The starting design is a nanobody with no reliable modelled position on its target, the chromosomal replication initiator protein DnaA. All structures here are computed rather than measured, as is every verdict on whether a change strengthens, weakens or maintains binding.

Target sequence: MKSINKNQTFENFSVNDGNAWALTALKTVIKDKNYYNPVYIYGEEGVGKSHLLNATNNALLSEQNQVILLSAENLTNHLVENLTYSEFDYILIDDLNLMPKDIILEEQLAMLIEKNKKQLIISSTVTPKDLEVSSKLQERLQWGLTTSMTP

Starting nanobody: EVQLVESGGGLVQAGDSLRLSCTASGRIFRGYTLAWFRQAPGKEREFVSVINTFFGSTDYADSVRGRFSISADSAKNTVYLQMNSLKPEDTAVYYCAVSFIVSDELNTEEEFFDHWGQGTQVTVSS

Predicted complex (target, then binder):
Amino acid sequence: MKSINKNQTFENFSVNDGNAWALTALKTVIKDKNYYNPVYIYGEEGVGKSHLLNATNNALLSEQNQVILLSAENLTNHLVENLTYSEFDYILIDDLNLMPKDIILEEQLAMLIEKNKKQLIISSTVTPKDLEVSSKLQERLQWGLTTSMTP
Amino acid sequence: EVQLVESGGGLVQAGDSLRLSCTASGRIFRGYTLAWFRQAPGKEREFVSVINTFFGSTDYADSVRGRFSISADSAKNTVYLQMNSLKPEDTAVYYCAVSFIVSDELNTEEEFFDHWGQGTQVTVSS
């Protein structure tokens, strides 16, 4: 379970060799939407993924962007369909490894990526190839930047 | 700048009902999170209820669950708190608060909310 934390910022994030690339990628797509799309960061629990997603959400809001932060475990095919046609410009999805097993949901998420109109920023504990999802969705998740985070 | 104006407070007797309104100035993006907090004399401000207008999800403090109901009218930029079966311990200044963060997770901590109303007094006599 993830909660929104307004106190998790880029300024108070502890940068190290294991997370510097993820940090750089996120700052890049905040300034230049779609430069990498999706941005997929993965690593063990506790390495700072949720902090970075909260920091990204906070920075986007301060720049007046339309952003939504979601826990993957609560995704449904109807929600993803609604997001595809919504006014959100940035969609942040935490812990994609917890996404419900639902082939229609996987197809809707693949289509959201394919339309390439929304900046997707996704965290997970595993690589796209190790997700228990369709090979189509695994491939689409790798269209942008996939980067690890380590302690 | 957003401003929040609460109304509907007053003096009532235990068992009565009261409906609070919170109206936001200006057009607020669909998906805002709005909450009611309350502060009794000499006590810390505490969470009462929250609603997210994109997801329609709601939550309540245990002390009011089943008695209070939060709802929203997005066309009027207004959120309501229906308070039924009022008790003397519900006596407090009630504050409306809003956050523009949009998420599927409801947050009930004061620090989540950046914009607050002036408050409206509710007094419940025994």

Numbering is sequential along each chain. Substitutions are always in the nanobody, and each design is compared with the parent sequence, meaning the best one so far.

What does p.Asp104Ile do in CDR3? With no settled pose, Asp104 has no assignable partner. The calculation disfavors this design. Its placement remains uncertain, so contacts cannot explain the result, and Asp104 stays.

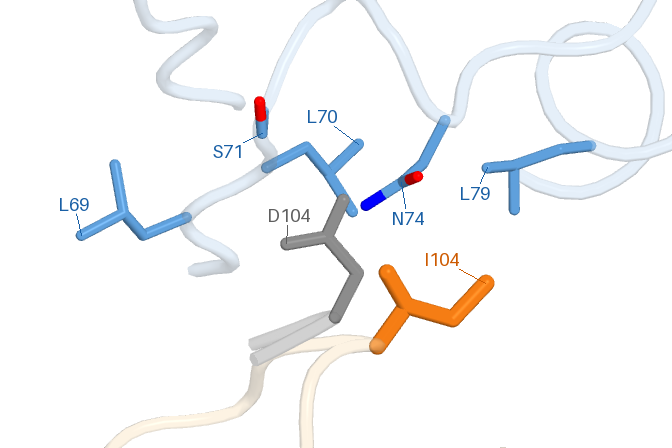
Close-up of p.Asp104Ile near target Leu69, Ser71 and Asn74, with the old side chain gray, the new one orange and target residues blue. Only one of the repeated predictions is pictured each time, with dashes for its possible hydrogen bonds; some don't hold up in repeat predictions, and the text doesn't count them.

How does p.Phe54Leu fare in CDR2? Phe54 likewise has no known contacts. Predicted affinity is lower, and there is still no dependable pose to show why. Phe54 is retained.

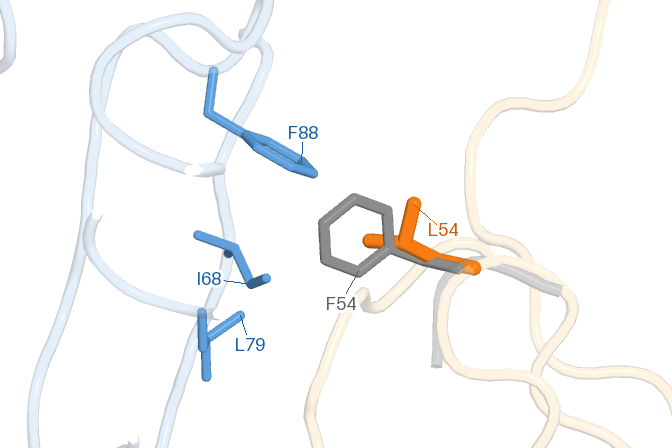
p.Phe54Leu beside target Ile68, Leu79 and Phe88.

What about p.Asn107Phe in CDR3? Asn107 has no defined partner either. The modelled interface improves. A credible pose emerges, with Phe107 against target Ile4, suggesting that the ring supplies a useful hydrophobic contact. This design becomes the parent sequence.

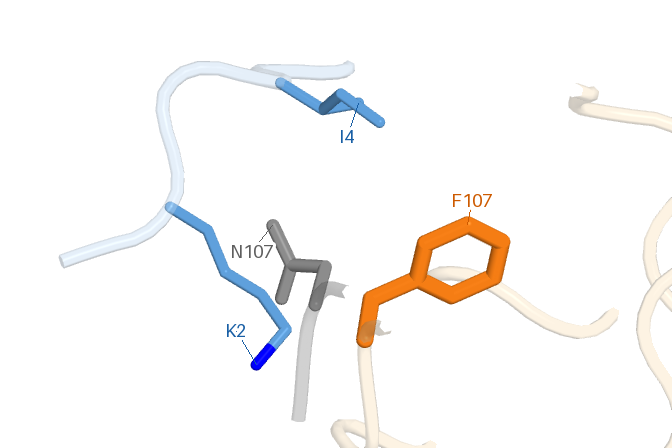
p.Asn107Phe beside target Lys2 and Ile4.

What follows from p.Phe54Ser/p.Ser103Tyr? Phe54 rests on target Ile68 and Phe88, while Ser103 in CDR3 touches Ile4 and hydrogen-bonds to the Leu69 backbone. By the model, the design is far less likely to bind, and it is dropped. The pose becomes uncertain again. Removing a hydrophobic ring, crowding a small polar site, or both could be responsible.

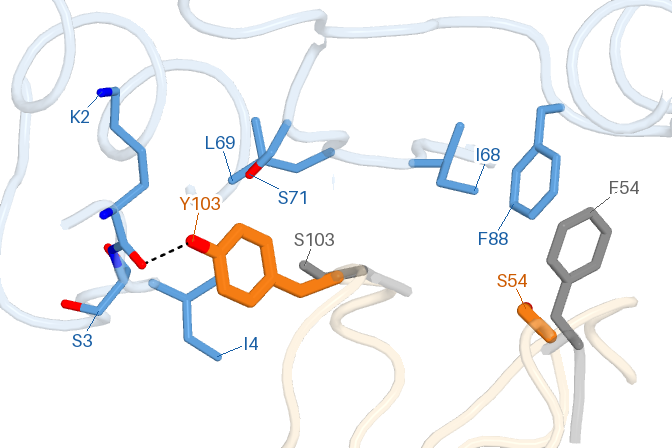
p.Phe54Ser/p.Ser103Tyr with target Ile4, Ile68, Leu69 and Phe88.

How does the interface respond to p.Phe29Arg/p.Ile101Tyr? Phe29 in CDR1 lies against target Gln66, and Ile101 in CDR3 against Ile4, Lys6 and Leu61. Predicted affinity is higher, and both substitutions carry forward. Arg29 lies along Gln64 and Gln66 and hydrogen-bonds to the Leu61 backbone. Tyr101 keeps the earlier packing and adds a hydrogen bond to Asn58. Either new bond may help. Elsewhere, binder Tyr32 gains target Phe88 and Phe54 gains Asn82, while Phe107 leaves Ile4 and Asp114 loses a salt bridge to Lys6.

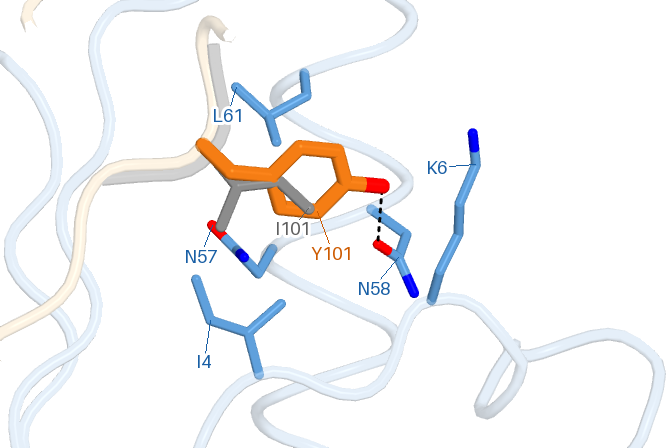
p.Ile101Tyr with target Ile4, Lys6, Asn58 and Leu61.

What is the effect of p.Leu34Val/p.Phe112Leu? Leu34 in CDR1 makes no lasting target contact, and Phe112 in CDR3 touches target Lys2 and Ile4. The calculation favors the pair, which joins the parent sequence. Val34 also stays off the target, and Leu112 meets Ile4 and Lys6. Binder Phe107 returns to Ile4, although Phe54 loses Asn82. The smaller leucine may leave more room around Ile4, but an indirect contribution from Val34 is possible.

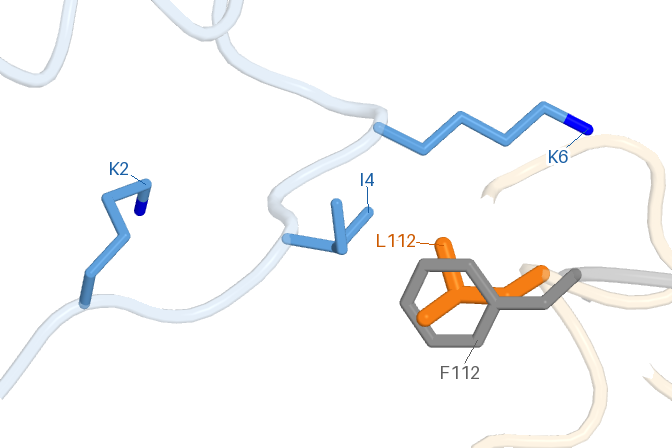
p.Phe112Leu with target Lys2, Ile4 and Lys6.

Does p.Gly31Ile matter? Gly31 in CDR1 has no persistent contact with the target. The design is more likely to bind, by the model, and is adopted. Ile31 has no steady partner either, but binder Phe54 gains target Asn82 and Ser86, and Arg29 gains packing on Gln66. Replacing a flexible glycine may steady the loops, though the contacts give no direct explanation.

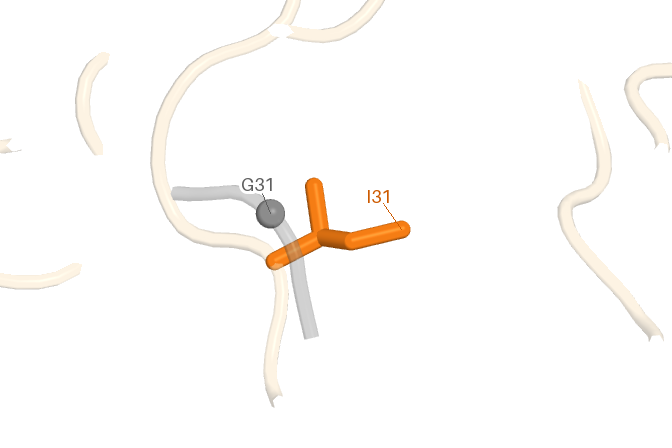
p.Gly31Ile, with no target residue close enough to draw.

What happens with p.Arg29Asn/p.Arg30Trp in CDR1? Arg29 hydrogen-bonds to target Gln64 and the Leu61 backbone and lies along Gln64 and Gln66. Arg30 only grazes Gln66 and Glu87. The modelled interface deteriorates, so both arginines stay. Trp30 settles on Gln66, but Asn29 merely brushes it, probably being too short for the former hydrogen bonds. Binder Phe54 also loses Leu79 and Asn82. New polar links from binder Ser103 to Ser3 and Glu109 to Lys2 apparently do not compensate.

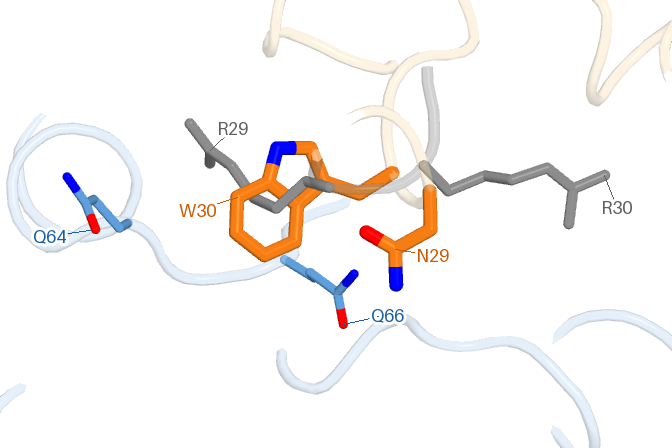
p.Arg29Asn/p.Arg30Trp near target Gln64 and Gln66, with the old binder laid onto the new pose.

How does p.Asp104Ile behave in the present parent sequence? Asp104 now pairs backbone to backbone with target Leu69, touches Leu70, and hydrogen-bonds to Asn74 and the Ser71 backbone. Predicted affinity is much lower, and the design is rejected. Ile104 touches Leu70 and Asn74 but makes none of those hydrogen bonds, and neighboring Ser103 loses its bond to Leu69. The carboxylate probably helps hold CDR3 along the target strand, which a hydrocarbon side chain cannot do in the same way.

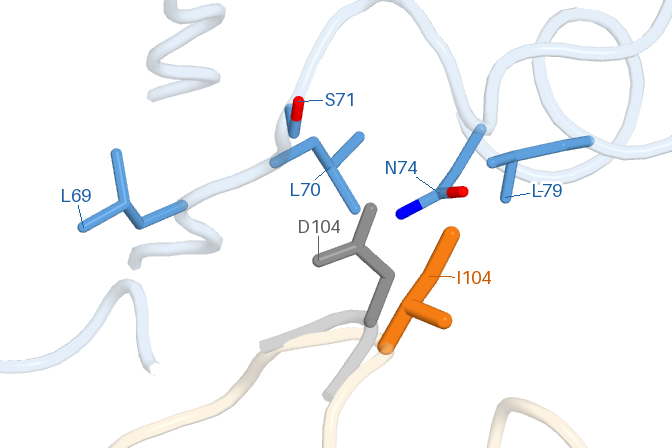
p.Asp104Ile with target Leu69, Leu70, Ser71 and Asn74.

What comes of p.Tyr32Leu/p.Phe107Ile? Tyr32 in CDR1 rests on target Phe88, and Phe107 on Ile4. The calculation strongly disfavors the pair, and both rings are kept. Leu32 still meets Phe88, but Ile107 has no stable contact, and binder Arg29 loses its bond to Leu61. Hydrophobicity alone may be insufficient without an aromatic ring's reach, though the two effects cannot be separated.

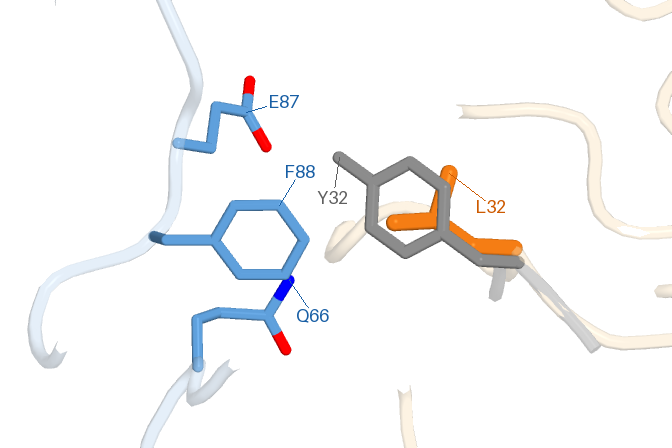
p.Tyr32Leu with target Gln66, Glu87 and Phe88.

What does p.Tyr101Asp/p.Glu105Arg bring to CDR3? Tyr101 touches target Ile4 and Leu61 and hydrogen-bonds to Asn58, while Glu105 lies against Met1. The modelled interface deteriorates sharply, leaving the parent sequence in place. Arg105 keeps Met1. Asp101 retains the packing, trades Asn58 for Asn57 and forms a salt bridge with Lys6, but binder Glu111 loses its backbone hydrogen bond to that lysine. A charge between hydrophobic residues may cost more than the salt bridge returns, and Arg105 could also be unwelcome near target Lys2.

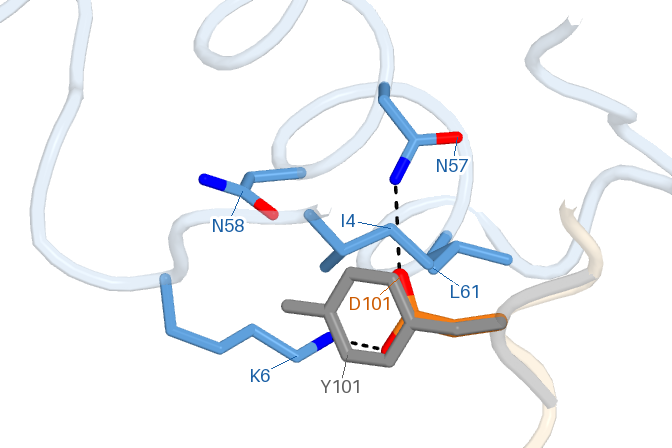
p.Tyr101Asp with target Ile4, Lys6, Asn57 and Leu61.

Where does p.Phe55Arg lead? Phe55 in CDR2 sits on target Ile68 and Leu79. The model rates this design much less likely to bind, so Phe55 remains. Arg55 only skims Leu79, and binder Phe54 loses Ser86. This hydrophobic patch probably suits a ring far better than a charged group that prefers water.

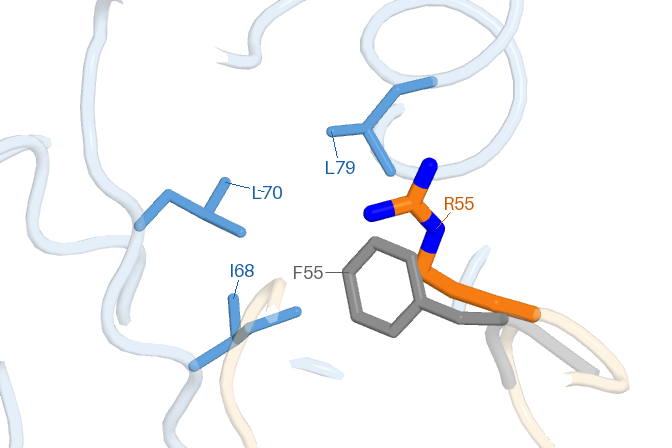
p.Phe55Arg with target Ile68, Leu70 and Leu79.

How does p.Tyr32Asp/p.Tyr101Phe compare? Tyr32 contacts target Phe88, and Tyr101 contacts Ile4 and Leu61 while bonding to Asn58. Predicted affinity falls steeply, and neither substitution is kept. Asp32 hardly reaches Phe88. Phe101 packs against Ile4, Lys6 and Leu61 but lacks the hydroxyl that bonded to Asn58. Either loss could account for the drop.

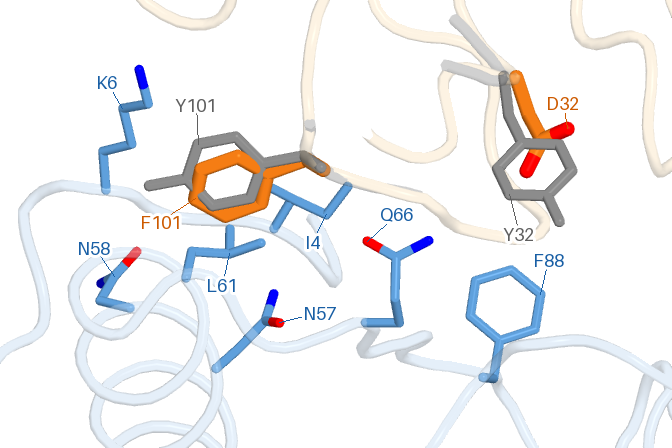
p.Tyr32Asp/p.Tyr101Phe with target Ile4, Asn58, Leu61 and Phe88.

What does p.Glu105Met do? Glu105 lies against target Met1. Predicted affinity is essentially unchanged, and the parent sequence stands. Met105 makes the same contact, and binder Phe55 gains Leu70. The negative charge at position 105 therefore seems dispensable.

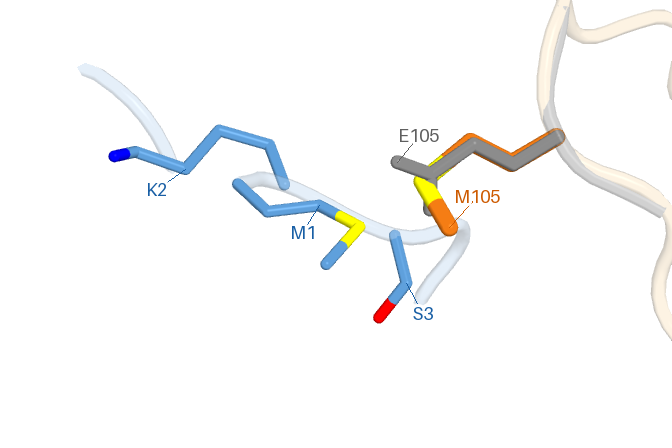
p.Glu105Met with target Met1, Lys2 and Ser3.

What results from p.Tyr32Trp/p.Asp104Ser? Tyr32 rests on target Phe88, while Asp104 touches Leu70 and hydrogen-bonds to Leu69, Ser71 and Asn74. The design is heavily disfavored by the calculation and set aside. Trp32 keeps Phe88, but Ser104 holds only the Asn74 bond, and binder Ser103 again loses Leu69. The resemblance to p.Asp104Ile suggests that serine cannot sustain the strand pairing either, though the bulkier Trp32 may contribute.

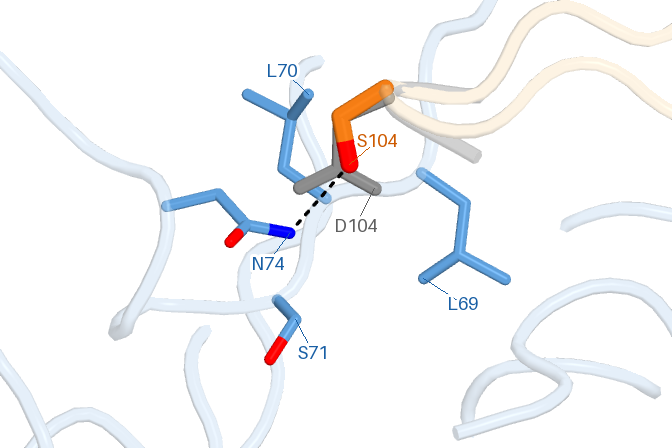
p.Asp104Ser with target Leu69, Leu70, Ser71 and Asn74.

How does p.Tyr101Arg/p.Leu112Phe fare? Tyr101 meets target Ile4, Leu61 and Asn58, and Leu112 also lies on Ile4. The modelled interface deteriorates greatly, and the pair is discarded. Arg101 keeps Leu61 and the Asn58 bond but exchanges Ile4 for the like-charged Lys6, while Phe112 scarcely contacts Ile4. Poorer coverage of Ile4, from either substitution or both, is a plausible cause.

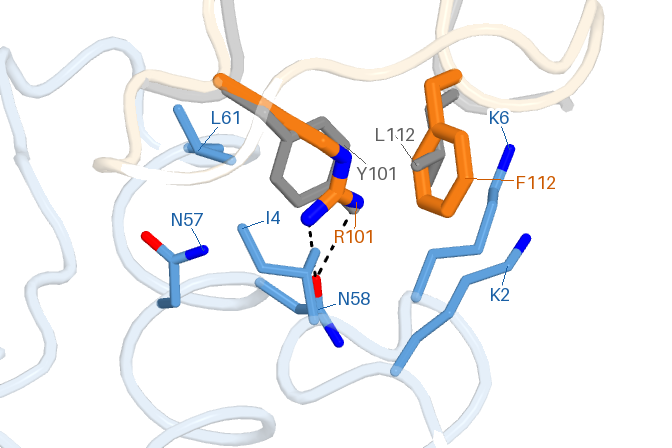
p.Tyr101Arg/p.Leu112Phe with target Ile4, Lys6, Asn58 and Leu61.

The best design overall carries p.Phe29Arg/p.Gly31Ile/p.Leu34Val/p.Ile101Tyr/p.Asn107Phe/p.Phe112Leu. The model places it with confidence and rates it far more likely to bind than the start.

Final nanobody: EVQLVESGGGLVQAGDSLRLSCTASGRIRRIYTVAWFRQAPGKEREFVSVINTFFGSTDYADSVRGRFSISADSAKNTVYLQMNSLKPEDTAVYYCAVSFYVSDELFTEEELFDHWGQGTQVTVSS

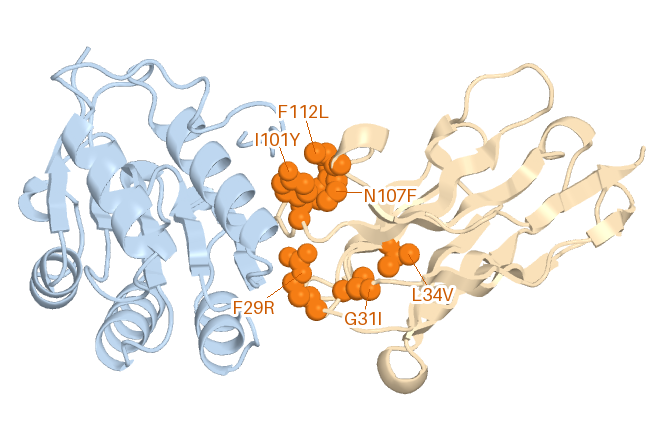
The final complex, with the target pale blue, the binder pale orange and side chains that differ from the start as orange spheres.

For this target, the predictions favor a CDR3 paired with the strand at target Leu69, with hydrophobic cover on either side. Binder Val102, Ser103 and Asp104 make that pairing, and aspartate at 104 also bonds to Ser71 and Asn74. On one side, binder Phe54, Phe55 and Tyr32 lay aromatic rings over the patch formed by target Ile68, Leu79 and Phe88. On the other, binder Tyr101, Phe107 and Leu112 surround target Ile4, with the tyrosine also bonding to Asn58. At the polar rim, the long Arg29 reaches target Gln64 and the Leu61 backbone. Isoleucine is preferred to glycine at binder position 31, apparently indirectly, and position 105 accepts glutamate or methionine.

The calculations argue most directly against isoleucine at 104, arginine at 55 and leucine at 54. Evidence from paired substitutions also cautions against charges at 32 or 101, bulk at 103, serine at 54 or 104, and smaller side chains at 29 or 107.